User: Here is the target, an AMP-binding enzyme from Bacillus: RTGDLVKWTENGELIYLGRKDHQVSIRGFRIELSEIEAQLLALNEVKEAVVTTVKDASDQDALVAYVITDAETAALKESLKRILPEYMVPSWIIKLDQLPMTANGKVDLKALPAPD
And the starting design, a 93-residue minibinder: SLRLRVISARSSEEEYSTLLSVKAEDEEGNLYSIYAFSSEITNIYMLIIKSPEGNKVIKLESEEQFEKLKEAYERIVKGESAEEFLALVEALQ

Co-folded model of the target and the binder:
């Protein structure tokens, strides 16, 4: 079963914006990105959360979270460590004022800033 | 009951987890973000509601409660009514 993205237009039509299989492997562990997103969203301080991967300095996939929050990112990372296995804790948590969106209402992953 | 209009719906279904995301507006244009999550990895079933009045995290009592939310969510995706989904969300609060 695949993930679905949908959006209502101003004309009241529903647009399907589906997201298919987004499975990643980090150091041999299969990671479901929605686990991390859900735990971030469950924190009172987090308004929005998107998790994806980037290549680190060693050209290995690493987890990055983009959040809309007033909290300190170090505190968010500590909260995740209490709930998630270590390999699911993002290497970077980056605060944004807003999520970049495509014209279709999807998060524009290519517009997300790179971690340092 | 809340008088909300769904403005978008998104889901991510992975091998062991599902995240449903619904955004809705009230009659004044205030945004409500509703997330329903299930995981076989962490054995968590929860409903997350983010609203102008604050945030609520509600632990669902069973996988059956999540599956009812998912079935109602799928009606939204098919272009049917959102009323069942929103009523379930209200009842779980």
């Amino acid at each position: 079963r695949t993930g679905d993205l949908v959006k209502w237009t101003e004309n009241g039509e529903l647009i399907y914006l589906g997201r298919k299989d987004h499975q990643v492997s980090i150091r041999g562990f299969r990671i479901e990105l929605s686990e991390i997103e859900a735990q971030l969203l469950a924190l009172n301080e987090v308004k929005e959360a998107v998790v994806t991967t980037v290549k680190d300095a060693s050209d290995q996939d690493a987890l990055v979270a983009y959040v809309i929050t007033d909290a300190e990112t170090a505190a968010l990372k500590e909260s995740l460590k209490r709930i998630l296995p270590e390999y699911m804790v993002p290497s970077w948590i980056i605060k944004l004022d807003q999520l970049p969106m495509t014209a279709n209402g999807k998060v524009d992953l290519k517009a997300l800033p790179a971690p340092d | 009951s809340l008088r909300l209009r769904v403005i978008s719906a998104r889901s991510s279904e992975e091998e062991y987890s599902t995240l449903l995301s619904v955004k809705a507006e009230d009659e004044e244009g205030n945004l409500y973000s509703i997330y329903a999550f299930s995981s076989e990895i962490t054995n968590i079933y929860m409903l997350i509601i983010k609203s102008p009045e604050g945030n609520k995290v509600i632990k669902l009592e069973s996988e059956e409660q999540f599956e009812k939310l998912k079935e109602a969510y799928e009606r939204i995706v098919k272009g049917e009514s959102a009323e069942e989904f929103l009523a379930l969300v209200e009842a779980l609060q």
Where do they meet?

Reply: The binder's sheet lies against a target helix carrying E35, A38, L41 and A42, with further contacts around target E32, N44 and Y16. No binder here has been made or tested; structures and outcomes alike are computed.

User: Could the first trial, I7A+M46V, cost the binder some grip?

Reply: Yes, the predicted grip loosens sharply. Binder I7 only grazes target K7, while M46, on strand 4, rests against target A38 and A42. With both shortened, no reliable pose emerges. Lost packing may be responsible, and the start remains the running best.

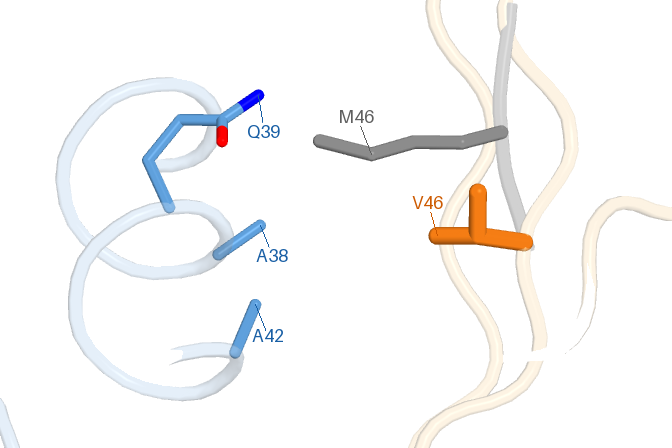
M46V near target A38, Q39 and A42, with the old side chain gray, the new one orange and target residues blue. Only one of the repeated predictions is pictured each time, with dashes for its possible hydrogen bonds; the description keeps to bonds found in a majority of the models.

User: With R10Q+Y16K+L20F, would the binder hold on more firmly?

Reply: Yes, more firmly in the prediction, so all three carry forward. The contacts don't explain why. The pose shifts, binder position 16 loses its packing and backbone hydrogen bond with target E32, and the new Q10 and F20 make little or no contact.

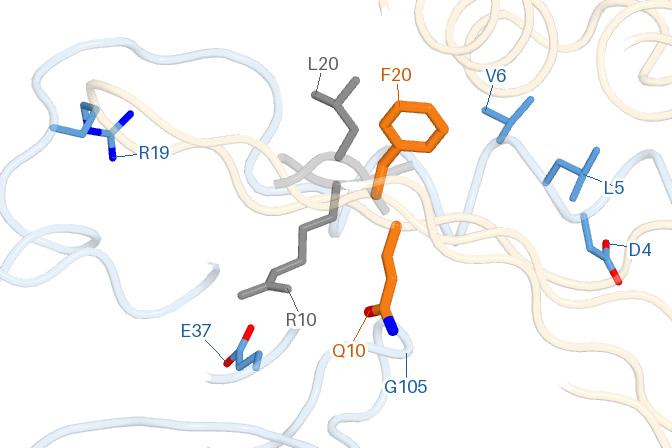
R10Q and L20F, with target residues including R19, E37 and G105.

User: Where does V6L+E15P stand relative to the running best?

Reply: Ahead in predicted binding, and both are kept. In a binder loop, P15 replaces a hydrogen bond to target Q23 with packing and removes a negative charge near target E32. Less repulsion may help, though binder L6 also begins to brush target W8, E13 and I15.

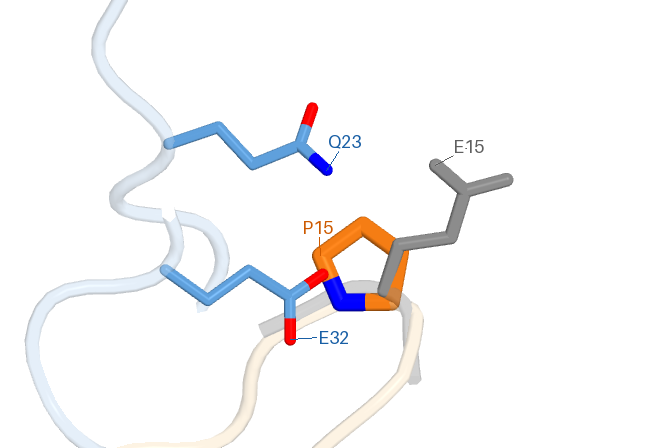
E15P near target Q23 and E32, with the old binder laid onto the new pose.

User: Quick check on S11L+K50H: gain, loss or wash?

Reply: A predicted gain, making this the running best. On strand 1, L11 packs against target Y16, which serine only skimmed. Binder H50 keeps lysine's contacts with target L41 and K47 but drops a hydrogen bond to V46. Binder A9 also gains packing on target L14, and binder N55 adds hydrogen bonds to target L43 and N44. Either mutation could be responsible.

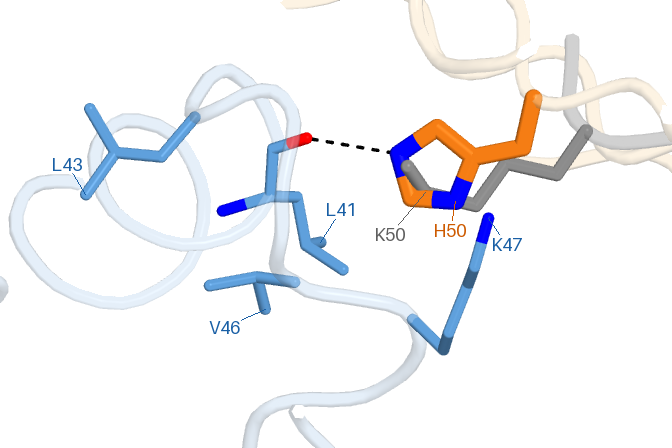
K50H beside target L41, L43, V46 and K47.

User: Is R5V+L19R tolerated without loss of affinity?

Reply: No, predicted affinity falls steeply, with no dependable pose. Binder V5 cannot form arginine's salt bridge to target E10. L19R puts a long, charged side chain where strand 2 skims the target helix near A38 and L41, possibly crowding it.

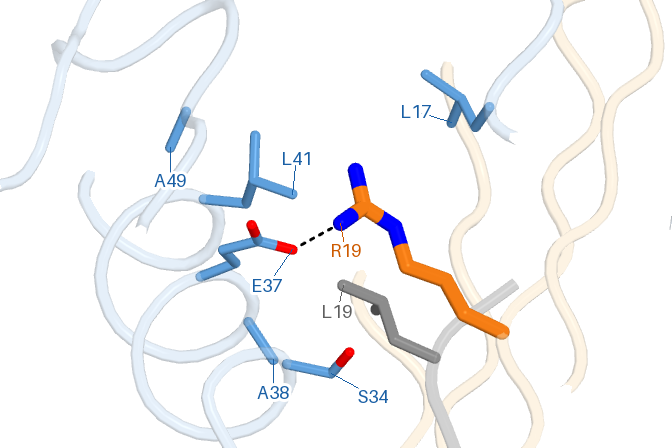
L19R near target S34, E37, A38 and L41.

User: I only have budget for improved binding. Does L2K+L4F+F37G qualify?

Reply: It doesn't; computed binding drops heavily. Binder K2 grazes target D4 and binder F4 meets target L5, but strand 3 loses the ring that covered target E35 and A38. Glycine plausibly leaves a gap and weakens the strand.

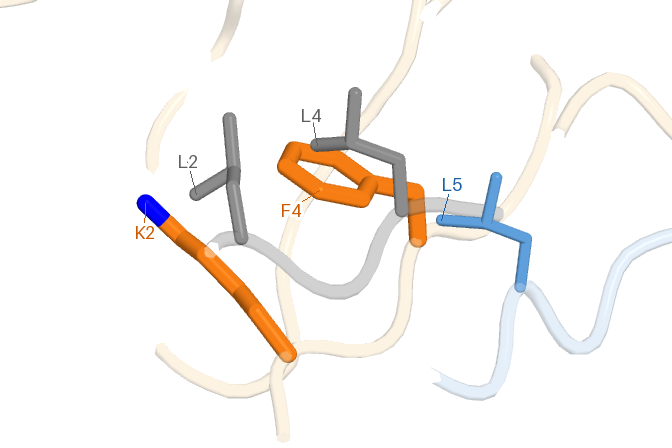
L4F and L2K, with target L5.

User: Could R3P+I76N+E83Q weaken the grip?

Reply: Yes, the modelled grip loosens. Binder positions 3 and 83 stay off the target, while position 76, on helix 1, goes from grazing target L14 to packing on W8. The pose moves, and binder A9 loses its backbone hydrogen bond to target I15, which may contribute.

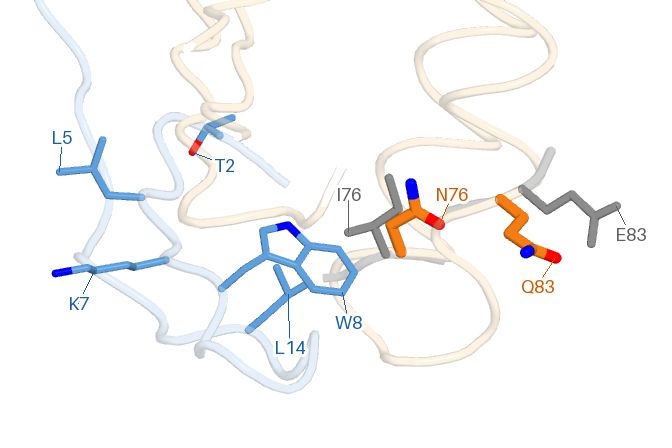
I76N and E83Q, with target residues including W8 and L14.

User: Would E14A+Y35F+S51A give a firmer hold?

Reply: No, the expected hold is about the same, so none is kept. Binder A14 still touches target E32 but loses hydrogen bonds to the L33 and S34 backbone; relief from charge repulsion may compensate. Binder F35 covers target L41 as tyrosine did, and position 51 stays clear.

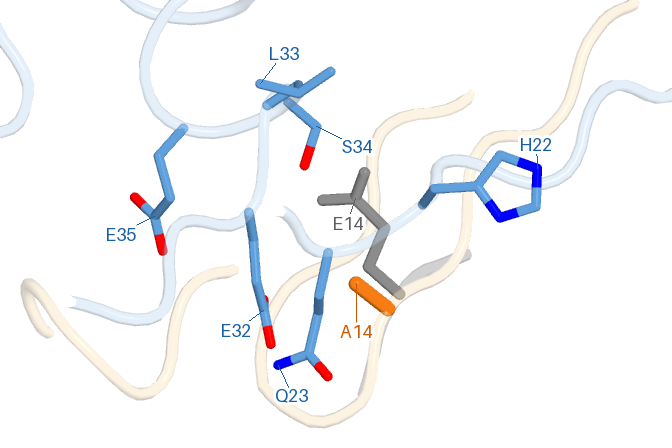
E14A beside target E32, L33 and S34.

User: How does R3L+E14Q compare with the running best?

Reply: Level in predicted binding, so the running best stands. Binder L3 gains packing on target K7. Binder Q14 stays against target E32 and hydrogen-bonds to the backbone of H22 instead of L33 and S34. Position 14 seems not to need its charge.

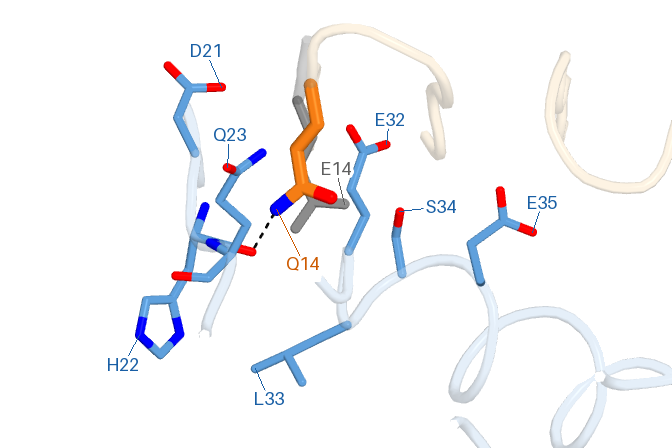
E14Q near target H22, E32, L33 and S34.

User: Is L2Y+I48K+N55D a gain, a loss or a wash?

Reply: A large predicted loss. I48K exchanges nonpolar packing on target L41 and A42 for hydrogen bonds to the target backbone. N55D, on strand 5, trades hydrogen bonds with target L43, N44 and V46 for a salt bridge to K47. Either exchange could be costly, despite binder Y2 reaching target R1.

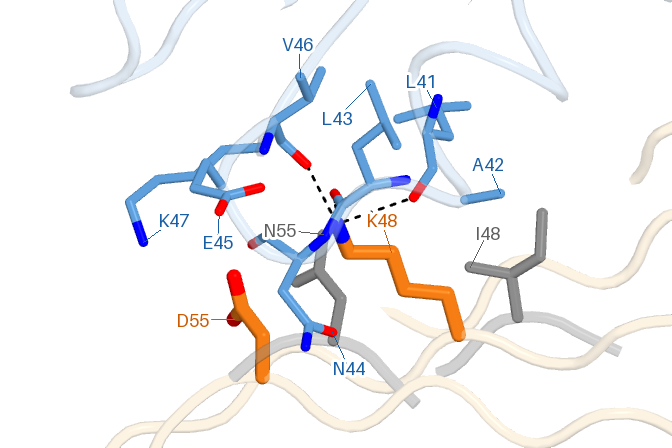
N55D and I48K along target residues L41 through K47.

User: Does affinity survive L11S+K16R+H50V?

Reply: Not fully; computed affinity falls. Binder S11 swaps packing on target Y16 for a backbone hydrogen bond with K20, and binder V50 loses target L41 while keeping K47. Those losses may outweigh binder R16's new salt bridge to target E32 and hydrogen bond to R30.

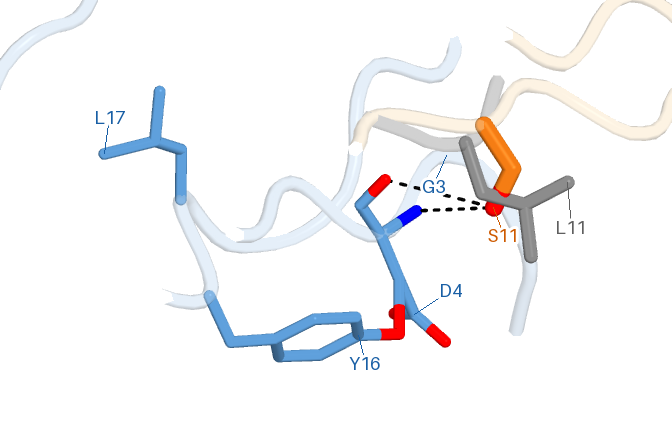
L11S near target Y16 and L17.

User: Does N55D+A87G earn a place in my budget?

Reply: It doesn't; predicted binding plunges. Binder D55 again gives up the target's L43, N44 and V46 for K47. Unlike asparagine, aspartate cannot donate side-chain hydrogen bonds to backbone carbonyls. That is a likely cause, although A87G, away from the interface, could destabilize helix 2.

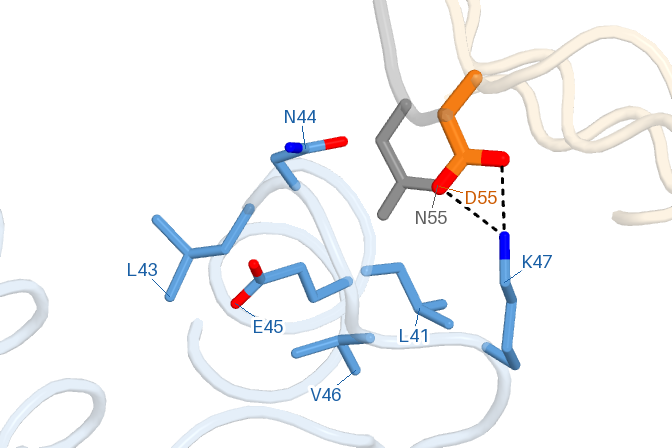
N55D beside target L43, N44, V46 and K47.

User: Could L6F+E14K cost some grip?

Reply: Yes, a great deal in the prediction. Binder F6 loses leucine's light contacts, and K14 leaves target E32, L33 and S34 to sit near positive R19. The pose shifts, breaking binder A9's backbone bond to target I15. Since alanine and glutamine are tolerated at 14, repulsion is a plausible contributor.

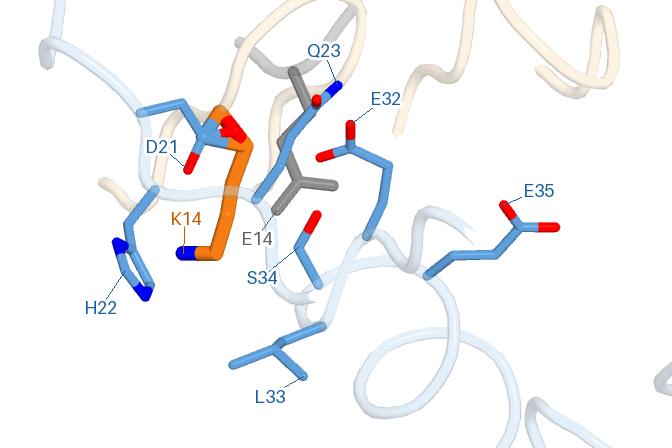
E14K with target E32, L33 and S34.

User: Would the binder hold more firmly with R5H+E83L?

Reply: No, the modelled hold is similar, and neither carries forward. Binder H5 loses the salt bridge to target E10 and merely brushes T9, while binder L83 makes no contact. That bridge looks dispensable, casting suspicion on L19R in the R5V+L19R trial.

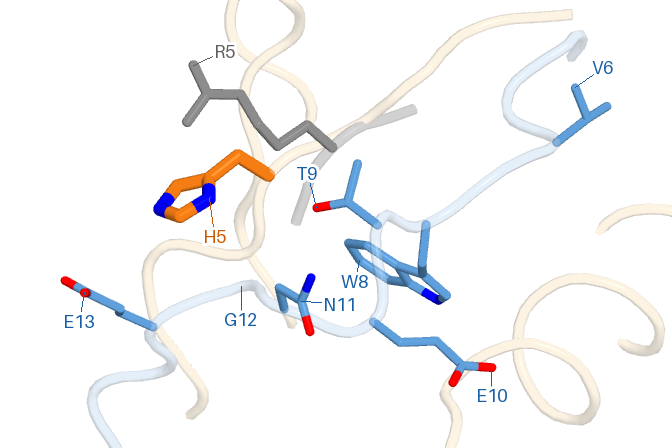
R5H near target T9 and E10.

User: Where does F37L+E80R stand?

Reply: Level with the running best in computed binding, so it is not kept. Binder L37 still covers target E35 and A38, suggesting leucine can replace the ring, and R80 stays off the target. The pose shifts, with binder strand 1 losing a backbone bond to target I15 but gaining others to V6 and W8.

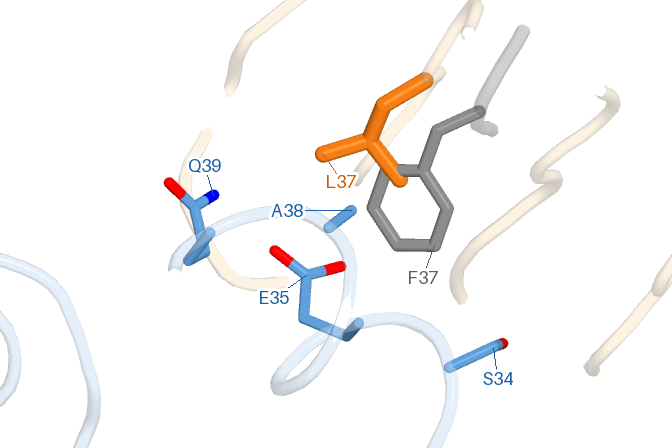
F37L against target E35 and A38.

User: Quick check on A9W+P15R+I41H: gain, loss or wash?

Reply: A heavy predicted loss, with a shifted pose. Binder W9 loses alanine's packing on target L14 and backbone pairing with I15 and L17. Binder R15 leaves target Q23, while H41 keeps the packing on target E32. Tryptophan may be too bulky, but its effect isn't isolated.

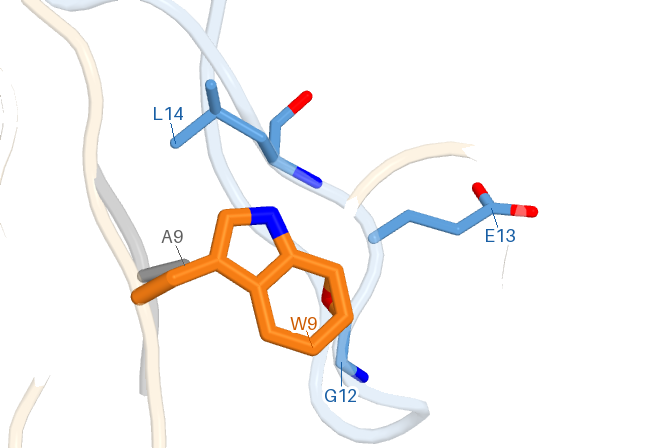
A9W near target G12, E13 and L14, with the old binder laid onto the new pose.

User: Is L4A+Q10D tolerated?

Reply: No, expected affinity declines. Binder position 4 makes only glancing contact either way, but D10 loses glutamine's packing on target L17, and neighbouring A9 comes off target L14. Aspartate, shorter and a poor strand former, may suit this stretch badly.

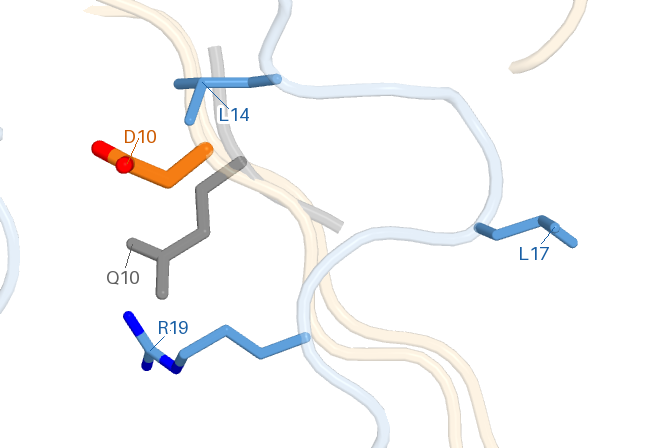
Q10D near target L14, L17 and R19.

User: Does A9I+F37L qualify as an improvement worth paying for?

Reply: It doesn't; predicted binding is flat. Binder I9 keeps target L14 but loses the backbone pairing with I15 and L17, and binder L37 retains only target A38. New packing, including binder L19 on target A38, may compensate.

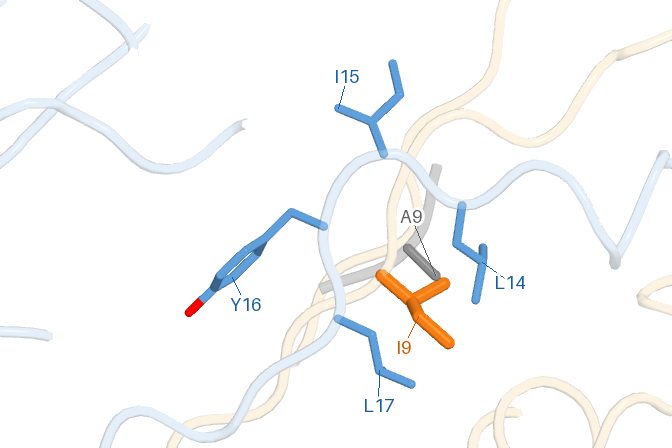
A9I beside target L14, I15, Y16 and L17.

User: Which design is best overall?

Reply: The one carrying V6L+R10Q+S11L+E15P+Y16K+L20F+K50H, predicted to bind far better than the start, with a confidently modelled interface.
Its sequence: SLRLRLISAQLSEEPKSTLFSVKAEDEEGNLYSIYAFSSEITNIYMLIIHSPEGNKVIKLESEEQFEKLKEAYERIVKGESAEEFLALVEALQ

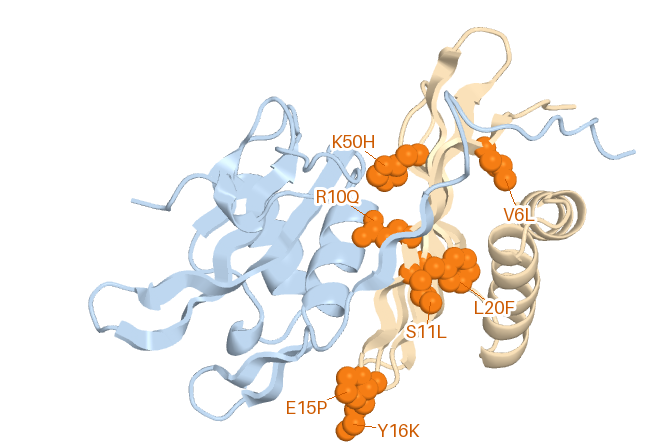
The final complex, with the target pale blue, the binder pale orange and side chains that differ from the start as orange spheres.

User: What does this target want from a binder?

Reply: Mutations come in groups here, so individual roles are inferred. The predictions favor nonpolar cover over the target helix around A38, L41 and A42, from an aromatic at binder position 35, phenylalanine or leucine at 37, and M46, I48 and V57. Alongside, they favor hydrogen-bond donors facing the target backbone, namely binder H50 and N55.

Along target L14 through L17, they favor alanine or isoleucine at binder position 9, glutamine at 10 and leucine at 11. Near target E32, proline suits binder position 15, and 14 can be acidic or neutral.

They argue against binder variants with glycine at 37, aspartate at 10 or 55, tryptophan at 9, or positive charge at 14, 19 or 48, and against trading packing or bonds to the target backbone for a salt bridge.